# Mutating a nanobody against the protease inhibitor Inh

Target, protease inhibitor Inh: MNRRLGKILAGALLLAMSGHSVLALDGVALSLKLTAKDAEHDPDGVWSDRDLDNIRQTFGPPDIYTARITTSNGTWLLSQTNGDCNMQGMCTAQLVLIEPGKAPKLMANPQMPLGGTAVLSPDFKKIKTSEIGENGRPLAGSYDVEPVK

Starting nanobody (numbered sequentially, not by an antibody scheme): QVQLVESGGGVVQPGRSLRLSCAASGFTFGVPDSGWYRQAPGKQRELVASISSRTGTTNYADSVKGRFTISRDNSKNTMYLQMNSLKPEDTAVYYCATMKNIDHKPELYWGQGTQVTVSS

Here is the predicted structure of the unmutated complex.
Amino acid sequence: MNRRLGKILAGALLLAMSGHSVLALDGVALSLKLTAKDAEHDPDGVWSDRDLDNIRQTFGPPDIYTARITTSNGTWLLSQTNGDCNMQGMCTAQLVLIEPGKAPKLMANPQMPLGGTAVLSPDFKKIKTSEIGENGRPLAGSYDVEPVK
Amino acid sequence: QVQLVESGGGVVQPGRSLRLSCAASGFTFGVPDSGWYRQAPGKQRELVASISSRTGTTNYADSVKGRFTISRDNSKNTMYLQMNSLKPEDTAVYYCATMKNIDHKPELYWGQGTQVTVSS
């Protein structure tokens, strides 16, 4: 069961293809990368200009981290700021589904380390995180993926 | 500019109560997570109590549970620590703190501190 980190990598897939692995991926890794530093505007529209201004006034210069994955049903975008973080350093991220010809749809609000990695389950019903809980110990987070009203 | 000013410290006998206040300016409590830390001589700062801006959930160090209560009054932009049944072990400088981006990373921003001394 040591293959639960079954992220598809070109090199790893090449090796697995000679002995095709039946241990399917645990999901799709969404690894956040810094995409805007000291942002005045979010080109993805996940964070309003007012959100960014509030972060600037309260926390300091807002940065935006994103990760994307394209599926047959659309693009999944995970977006996070360095604002709205708890005392343990877990920061709010937003998971958005962008379908062709449709407005973006908010699907989950996981808490996770700044610039960390979340895993979207293979059925797209859960997003999982590695967090630090309020007691300072590692915590496995799991959030439902469903339209947020 | 963000400022946090603690007040309400003093010298009290064991078993007595104190109420600490943390007045904020340059930001509003209820947006960032905030809390109280303390530092006794020769020791590291330790979390005493915190309150989540998202949920209002409070968290306490085991050594103060049932004796201390954190609260905030958003109309006065002030956070409080009610300290009951004080013990000599509670002697420390008490700091309020809030989350802030320091060098683009979420870190704690501190007030100047207020001394609490519990002795006979």

All structures here are predicted, and each binding outcome is computed from them rather than measured.

The first design makes the mutation P106L in the binder's CDR3, where the proline rests against target C85 and L114. The predicted result for binding is a loss relative to the running best, here the starting nanobody. The variant cannot be placed reliably on the target, so its contacts are unknown. Proline's compact ring may fit this patch while also stiffening the loop.

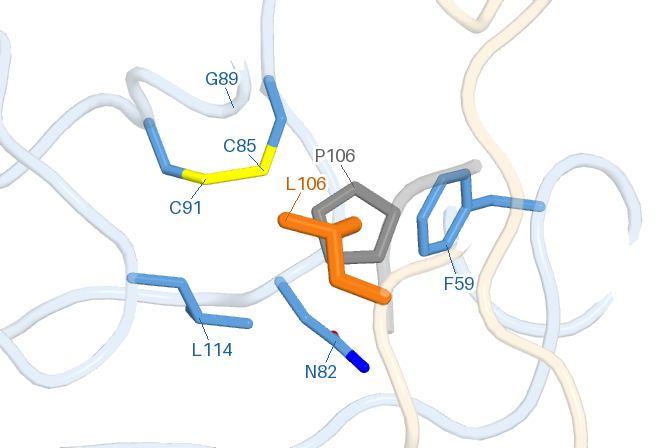
P106L, with the old side chain in gray, the new one in orange, and target residues including C85 and L114 in blue. These views use one predicted model apiece and draw its polar contacts as dashes; the text counts only contacts that most of the models share.

The next design pairs S34E in CDR1 with R54K in CDR2. Binder S34 grazes target M87, and R54 forms a salt bridge with target D84. Carrying both mutations, the nanobody is predicted to bind about as well as the running best, and neither is kept. E34 still only grazes M87, while K54 retains the salt bridge and adds a hydrogen bond to target T92. Either positive side chain appears able to partner D84.

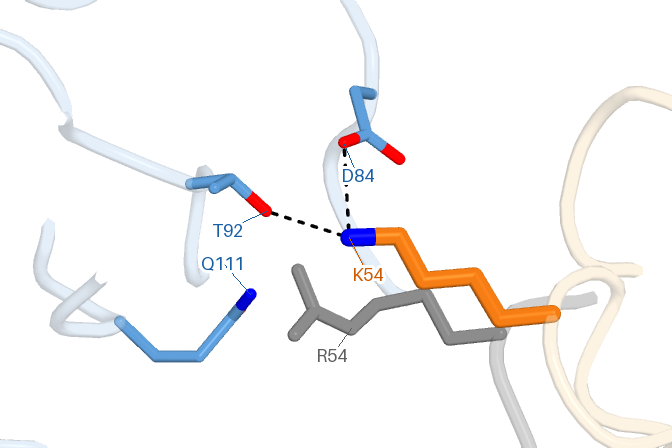
R54K beside target D84, T92 and Q111.

P32F replaces a CDR1 proline that lies against target T58 and F59. If the binder takes on this mutation, its engagement is expected to be severely impaired, so the proline stays. No dependable model of the complex emerges. A plausible reading is that a rigid aromatic ring is too bulky beside this target helix.

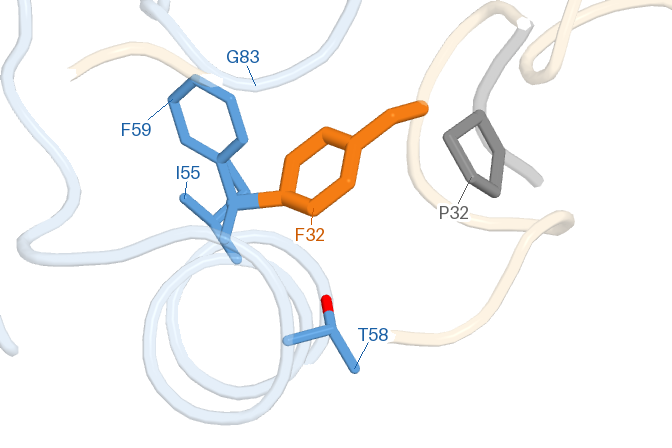
P32F near target I55, T58 and F59.

Consider N59Y, at a CDR2 asparagine that only brushes target E134. Predicted binding improves, and this design becomes the running best. Binder Y59 lies against target E134 and N135, suggesting that its larger ring covers a loop surface that asparagine could hardly reach.

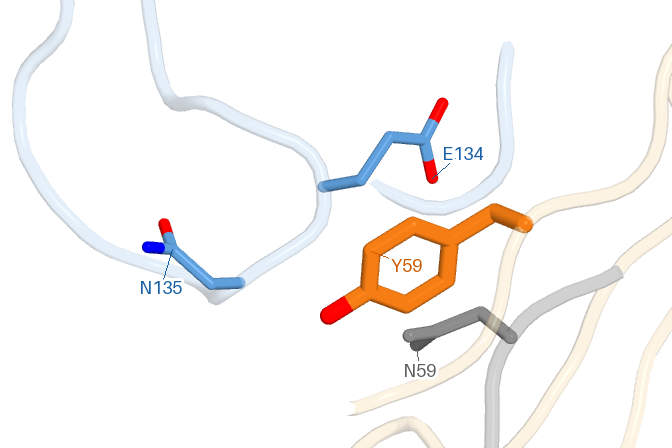
N59Y with target E134 and N135.

With Y59 in place, a design combines P32L and M99L. In the running best, binder P32 touches target F59, and M99 in CDR3 touches target C85 and M87. The computed result is a gain in binding, and both mutations are carried forward.

L32 keeps the contact with F59, while L99 meets target N86 and M87. Nearby, binder P106 gains contact with target F59, and N101 hydrogen-bonds to that residue's backbone through its side chain instead of its own backbone. Binder D33 leaves target N86, and K100 loses a hydrogen bond to the backbone of target T58. The leucines may fit this largely nonpolar surface better, though neither can be credited alone.

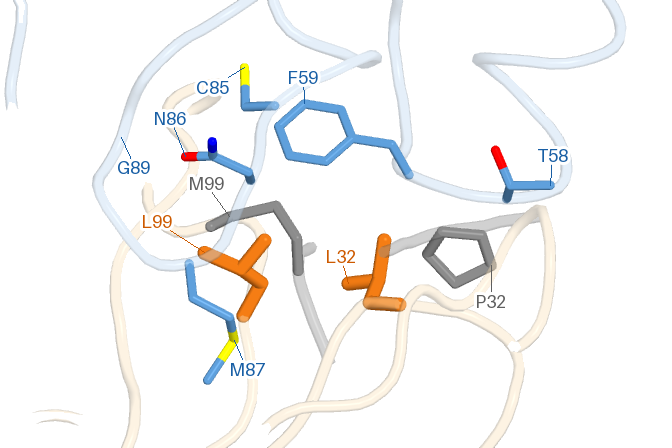
P32L and M99L among target T58, F59, C85, N86 and M87.

G35R puts arginine at a CDR1 glycine in marginal contact with target M87. Carrying it, the nanobody is predicted to be a far weaker binder than the running best, which stands. The bound arrangement is uncertain, but there may be no room for a side chain here, or the backbone may need glycine's flexibility.

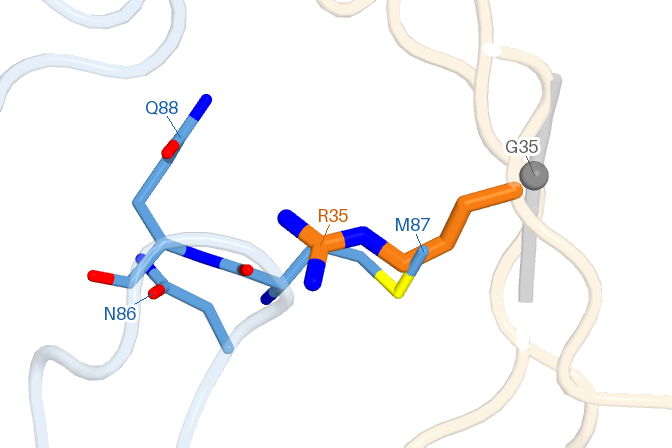
G35R overlaid on the earlier design's pose, near target N86, M87 and Q88.

K105L and L108N change CDR3 together. Binder K105 skims target F59, Y65 and L114, while L108 sits against target M87. With this pair, modelled engagement is greatly impaired, and both are dropped. There is no trustworthy structure to inspect. Replacing a hydrophobic neighbor of methionine with a polar amide could be costly, although that effect cannot be separated from K105L.

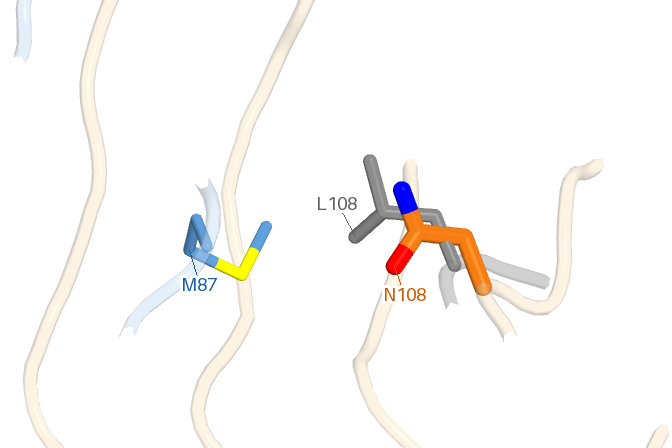
L108N overlaid on the earlier design's pose, beside target M87.

Consider D33F with S34F in CDR1, where D33 contacts target M87 and S34 only just reaches it. Predicted binding worsens sharply, leaving the running best unchanged. The variant's placement is unresolved. Aromatic rings often pair well with methionine, but two adjacent ones may crowd this site or distort the loop.

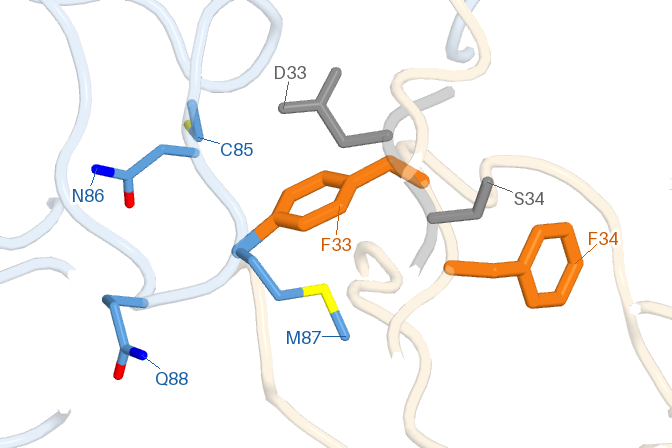
D33F and S34F near target C85, N86, M87 and Q88.

Another design combines Y59N with P106L. Binder Y59 rests on target E134, and P106 on target F59 and C85. The predicted result is a large loss of binding, and the design is set aside. Its contacts cannot be assigned, but the outcome agrees with the earlier single mutations, which favored tyrosine at 59 and proline at 106.

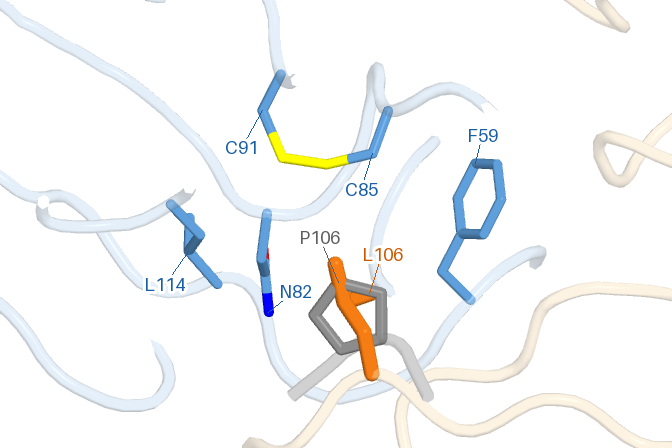
P106L among target F59, C85 and L114.

N101I changes a CDR3 asparagine that touches target F59 and hydrogen-bonds to its backbone. Carrying isoleucine, the nanobody is expected to bind far more weakly, so N101 stays.

I101 makes a backbone-to-backbone hydrogen bond with F59 and contacts target F59, G60, N82 and G83. Binder L32, D33 and L99 gain contacts with target T58, N86 and C85 respectively, while binder H104 loses target P61 and P106 loses target F59. The contacts alone do not explain so large a drop. Isoleucine's side chain cannot hydrogen-bond, so the likely lesson is that extra packing does not replace a well-placed amide.

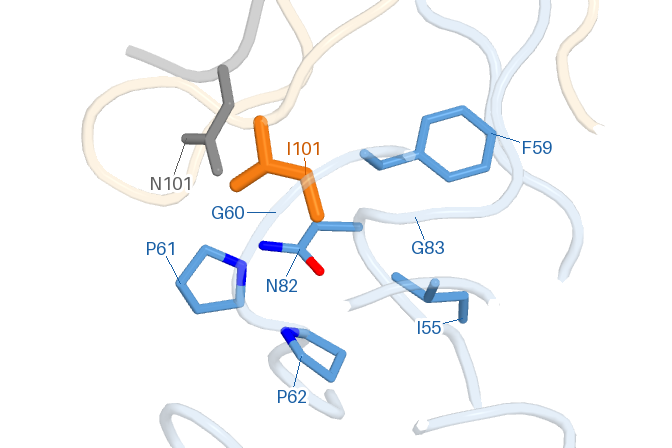
N101I with target F59, G60, P61, N82 and G83.

H104M and P106Y come next. Binder H104 lies against target K37, P61 and D63, hydrogen-bonds to D63, and has a backbone hydrogen bond to target N82. Binder P106 touches target F59 and C85. If the binder takes on both mutations, its predicted engagement is badly impaired, and neither is kept. The complex cannot be modelled with confidence. Losing histidine's polar interaction and replacing the compact proline could each contribute.

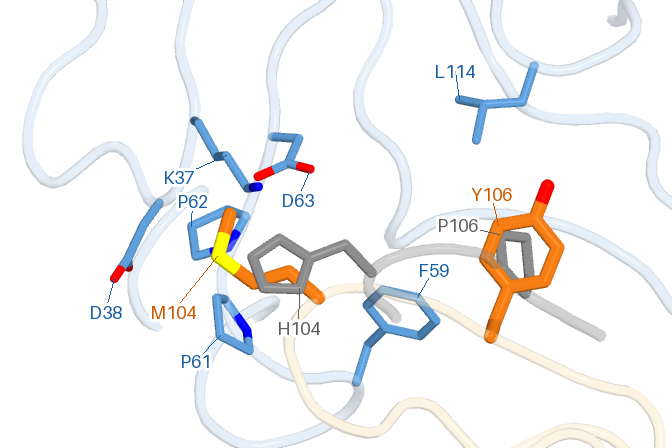
H104M and P106Y overlaid on the earlier design's pose, near target K37, F59, P61, D63 and L114.

Consider S34T with P106G, changing a serine at the edge of target M87 and the proline against target F59 and C85. Computed binding is much worse, and the running best holds. No reliable placement is found. Threonine's share is unknown, but designs with both larger and smaller residues at 106 have now lost ground, suggesting that proline's backbone constraint matters.

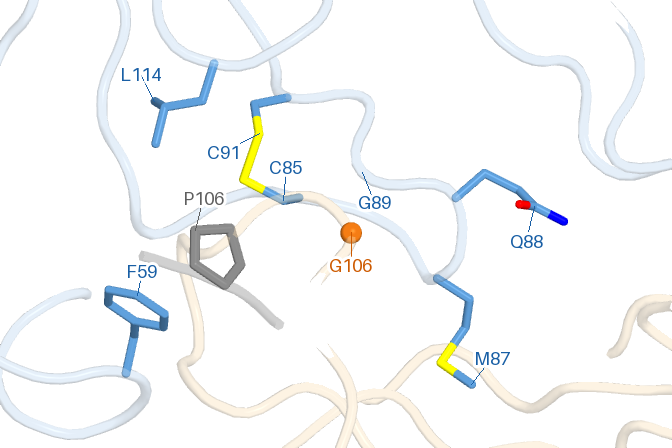
P106G overlaid on the earlier design's pose, near target F59, C85 and L114.

G35A adds a methyl group to the binder glycine that grazes target M87. The predicted result is a large loss relative to the running best, so glycine remains. There are no dependable new contacts to read. Since alanine and arginine both fare poorly, the likely requirement is glycine itself, for its size or its backbone freedom.

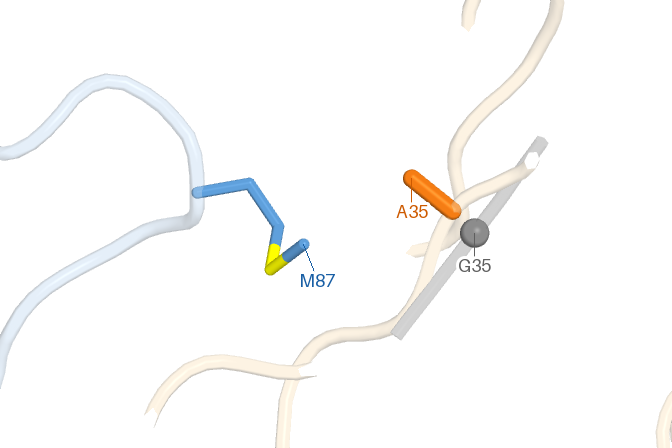
G35A beside target M87.

K100V and K105Y replace two CDR3 lysines. Binder K100 has no consistent target contact, and K105 lightly touches target F59, Y65 and L114. Carrying both, the nanobody is predicted to be a stronger binder, and it becomes the running best. Y105 settles against target L114 and V100 brushes target F59, although binder L99 loses contact with target M87. Tyrosine may cover the hydrophobic L114 better than lysine does, but the two mutations' contributions are not separated.

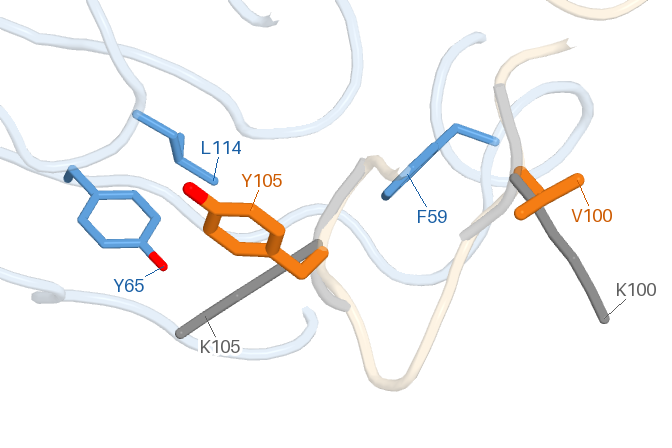
K100V and K105Y with target F59, Y65 and L114.

L108Y changes the binder leucine that rests against target M87. With tyrosine there, engagement is expected to be strongly impaired, and leucine is retained. How the variant would sit is unclear. Together with the design containing L108N, this suggests a preference for a medium-sized aliphatic side chain.

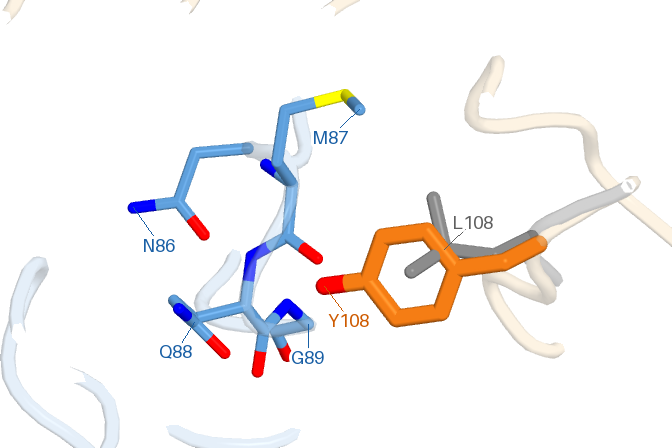
L108Y overlaid on the earlier design's pose, near target N86, M87, Q88 and G89.

Consider L32S with H104R. Binder L32 contacts target T58 and F59, while H104 contacts target K37, P61 and D63, with hydrogen bonds to D63 and N82. Predicted binding worsens, and neither mutation is adopted.

S32 makes no lasting target contact. R104 keeps histidine's neighbors and the backbone hydrogen bond to N82, and forms a salt bridge with D63, but it also brings positive charge close to target K37. Binder L99 regains target M87. Lost packing at 32, repulsion at 104, or both may outweigh the salt bridge.

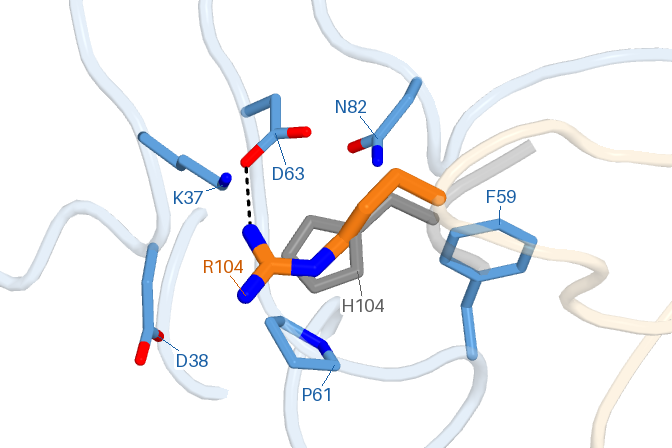
H104R among target K37, P61, D63 and N82.

The best design overall carries P32L, N59Y, M99L, K100V and K105Y. It is predicted to bind far better than the start, with moderate confidence in its modelled interface.

Final sequence: QVQLVESGGGVVQPGRSLRLSCAASGFTFGVLDSGWYRQAPGKQRELVASISSRTGTTYYADSVKGRFTISRDNSKNTMYLQMNSLKPEDTAVYYCATLVNIDHYPELYWGQGTQVTVSS

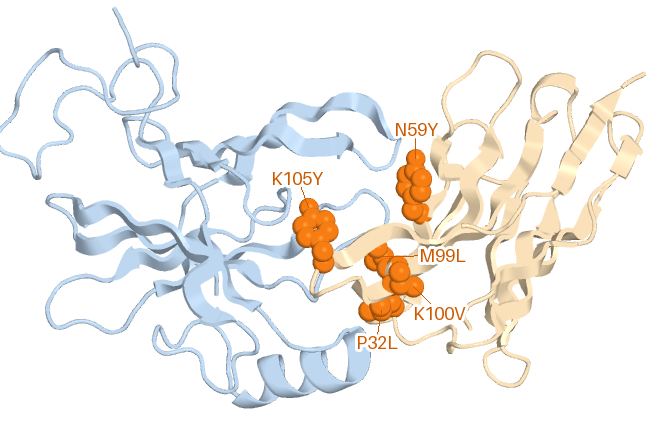
The whole final complex, with the target in pale blue, the binder in pale orange, and side chains that differ from the start as orange spheres.

Against Inh, the predictions favor modest-sized nonpolar side chains at the heart of the interface. Binder V31 and L32 meet the target helix bearing T58 and F59, L99 and L108 meet target N86 and M87, and P106 spans target F59, C85 and L114. Binder D33 also contacts target M87, and framework Y37 hydrogen-bonds to that residue's backbone. Tyrosine suits position 59, against target E134, and position 105, against target L114, at least alongside V100.

The favored polar groups have specific partners: binder N101 with the backbone of target F59, H104 with target D63 and N82, and a positive side chain at 54 with target D84. The predictions argue against adding a side chain at G35, replacing P106 or the amide of N101, and placing aromatic rings at 32, at 108, or at 33 and 34 together. Less certainly, because they come in paired mutations, they also disfavor small polar residues at 32 or 108 and replacements for H104.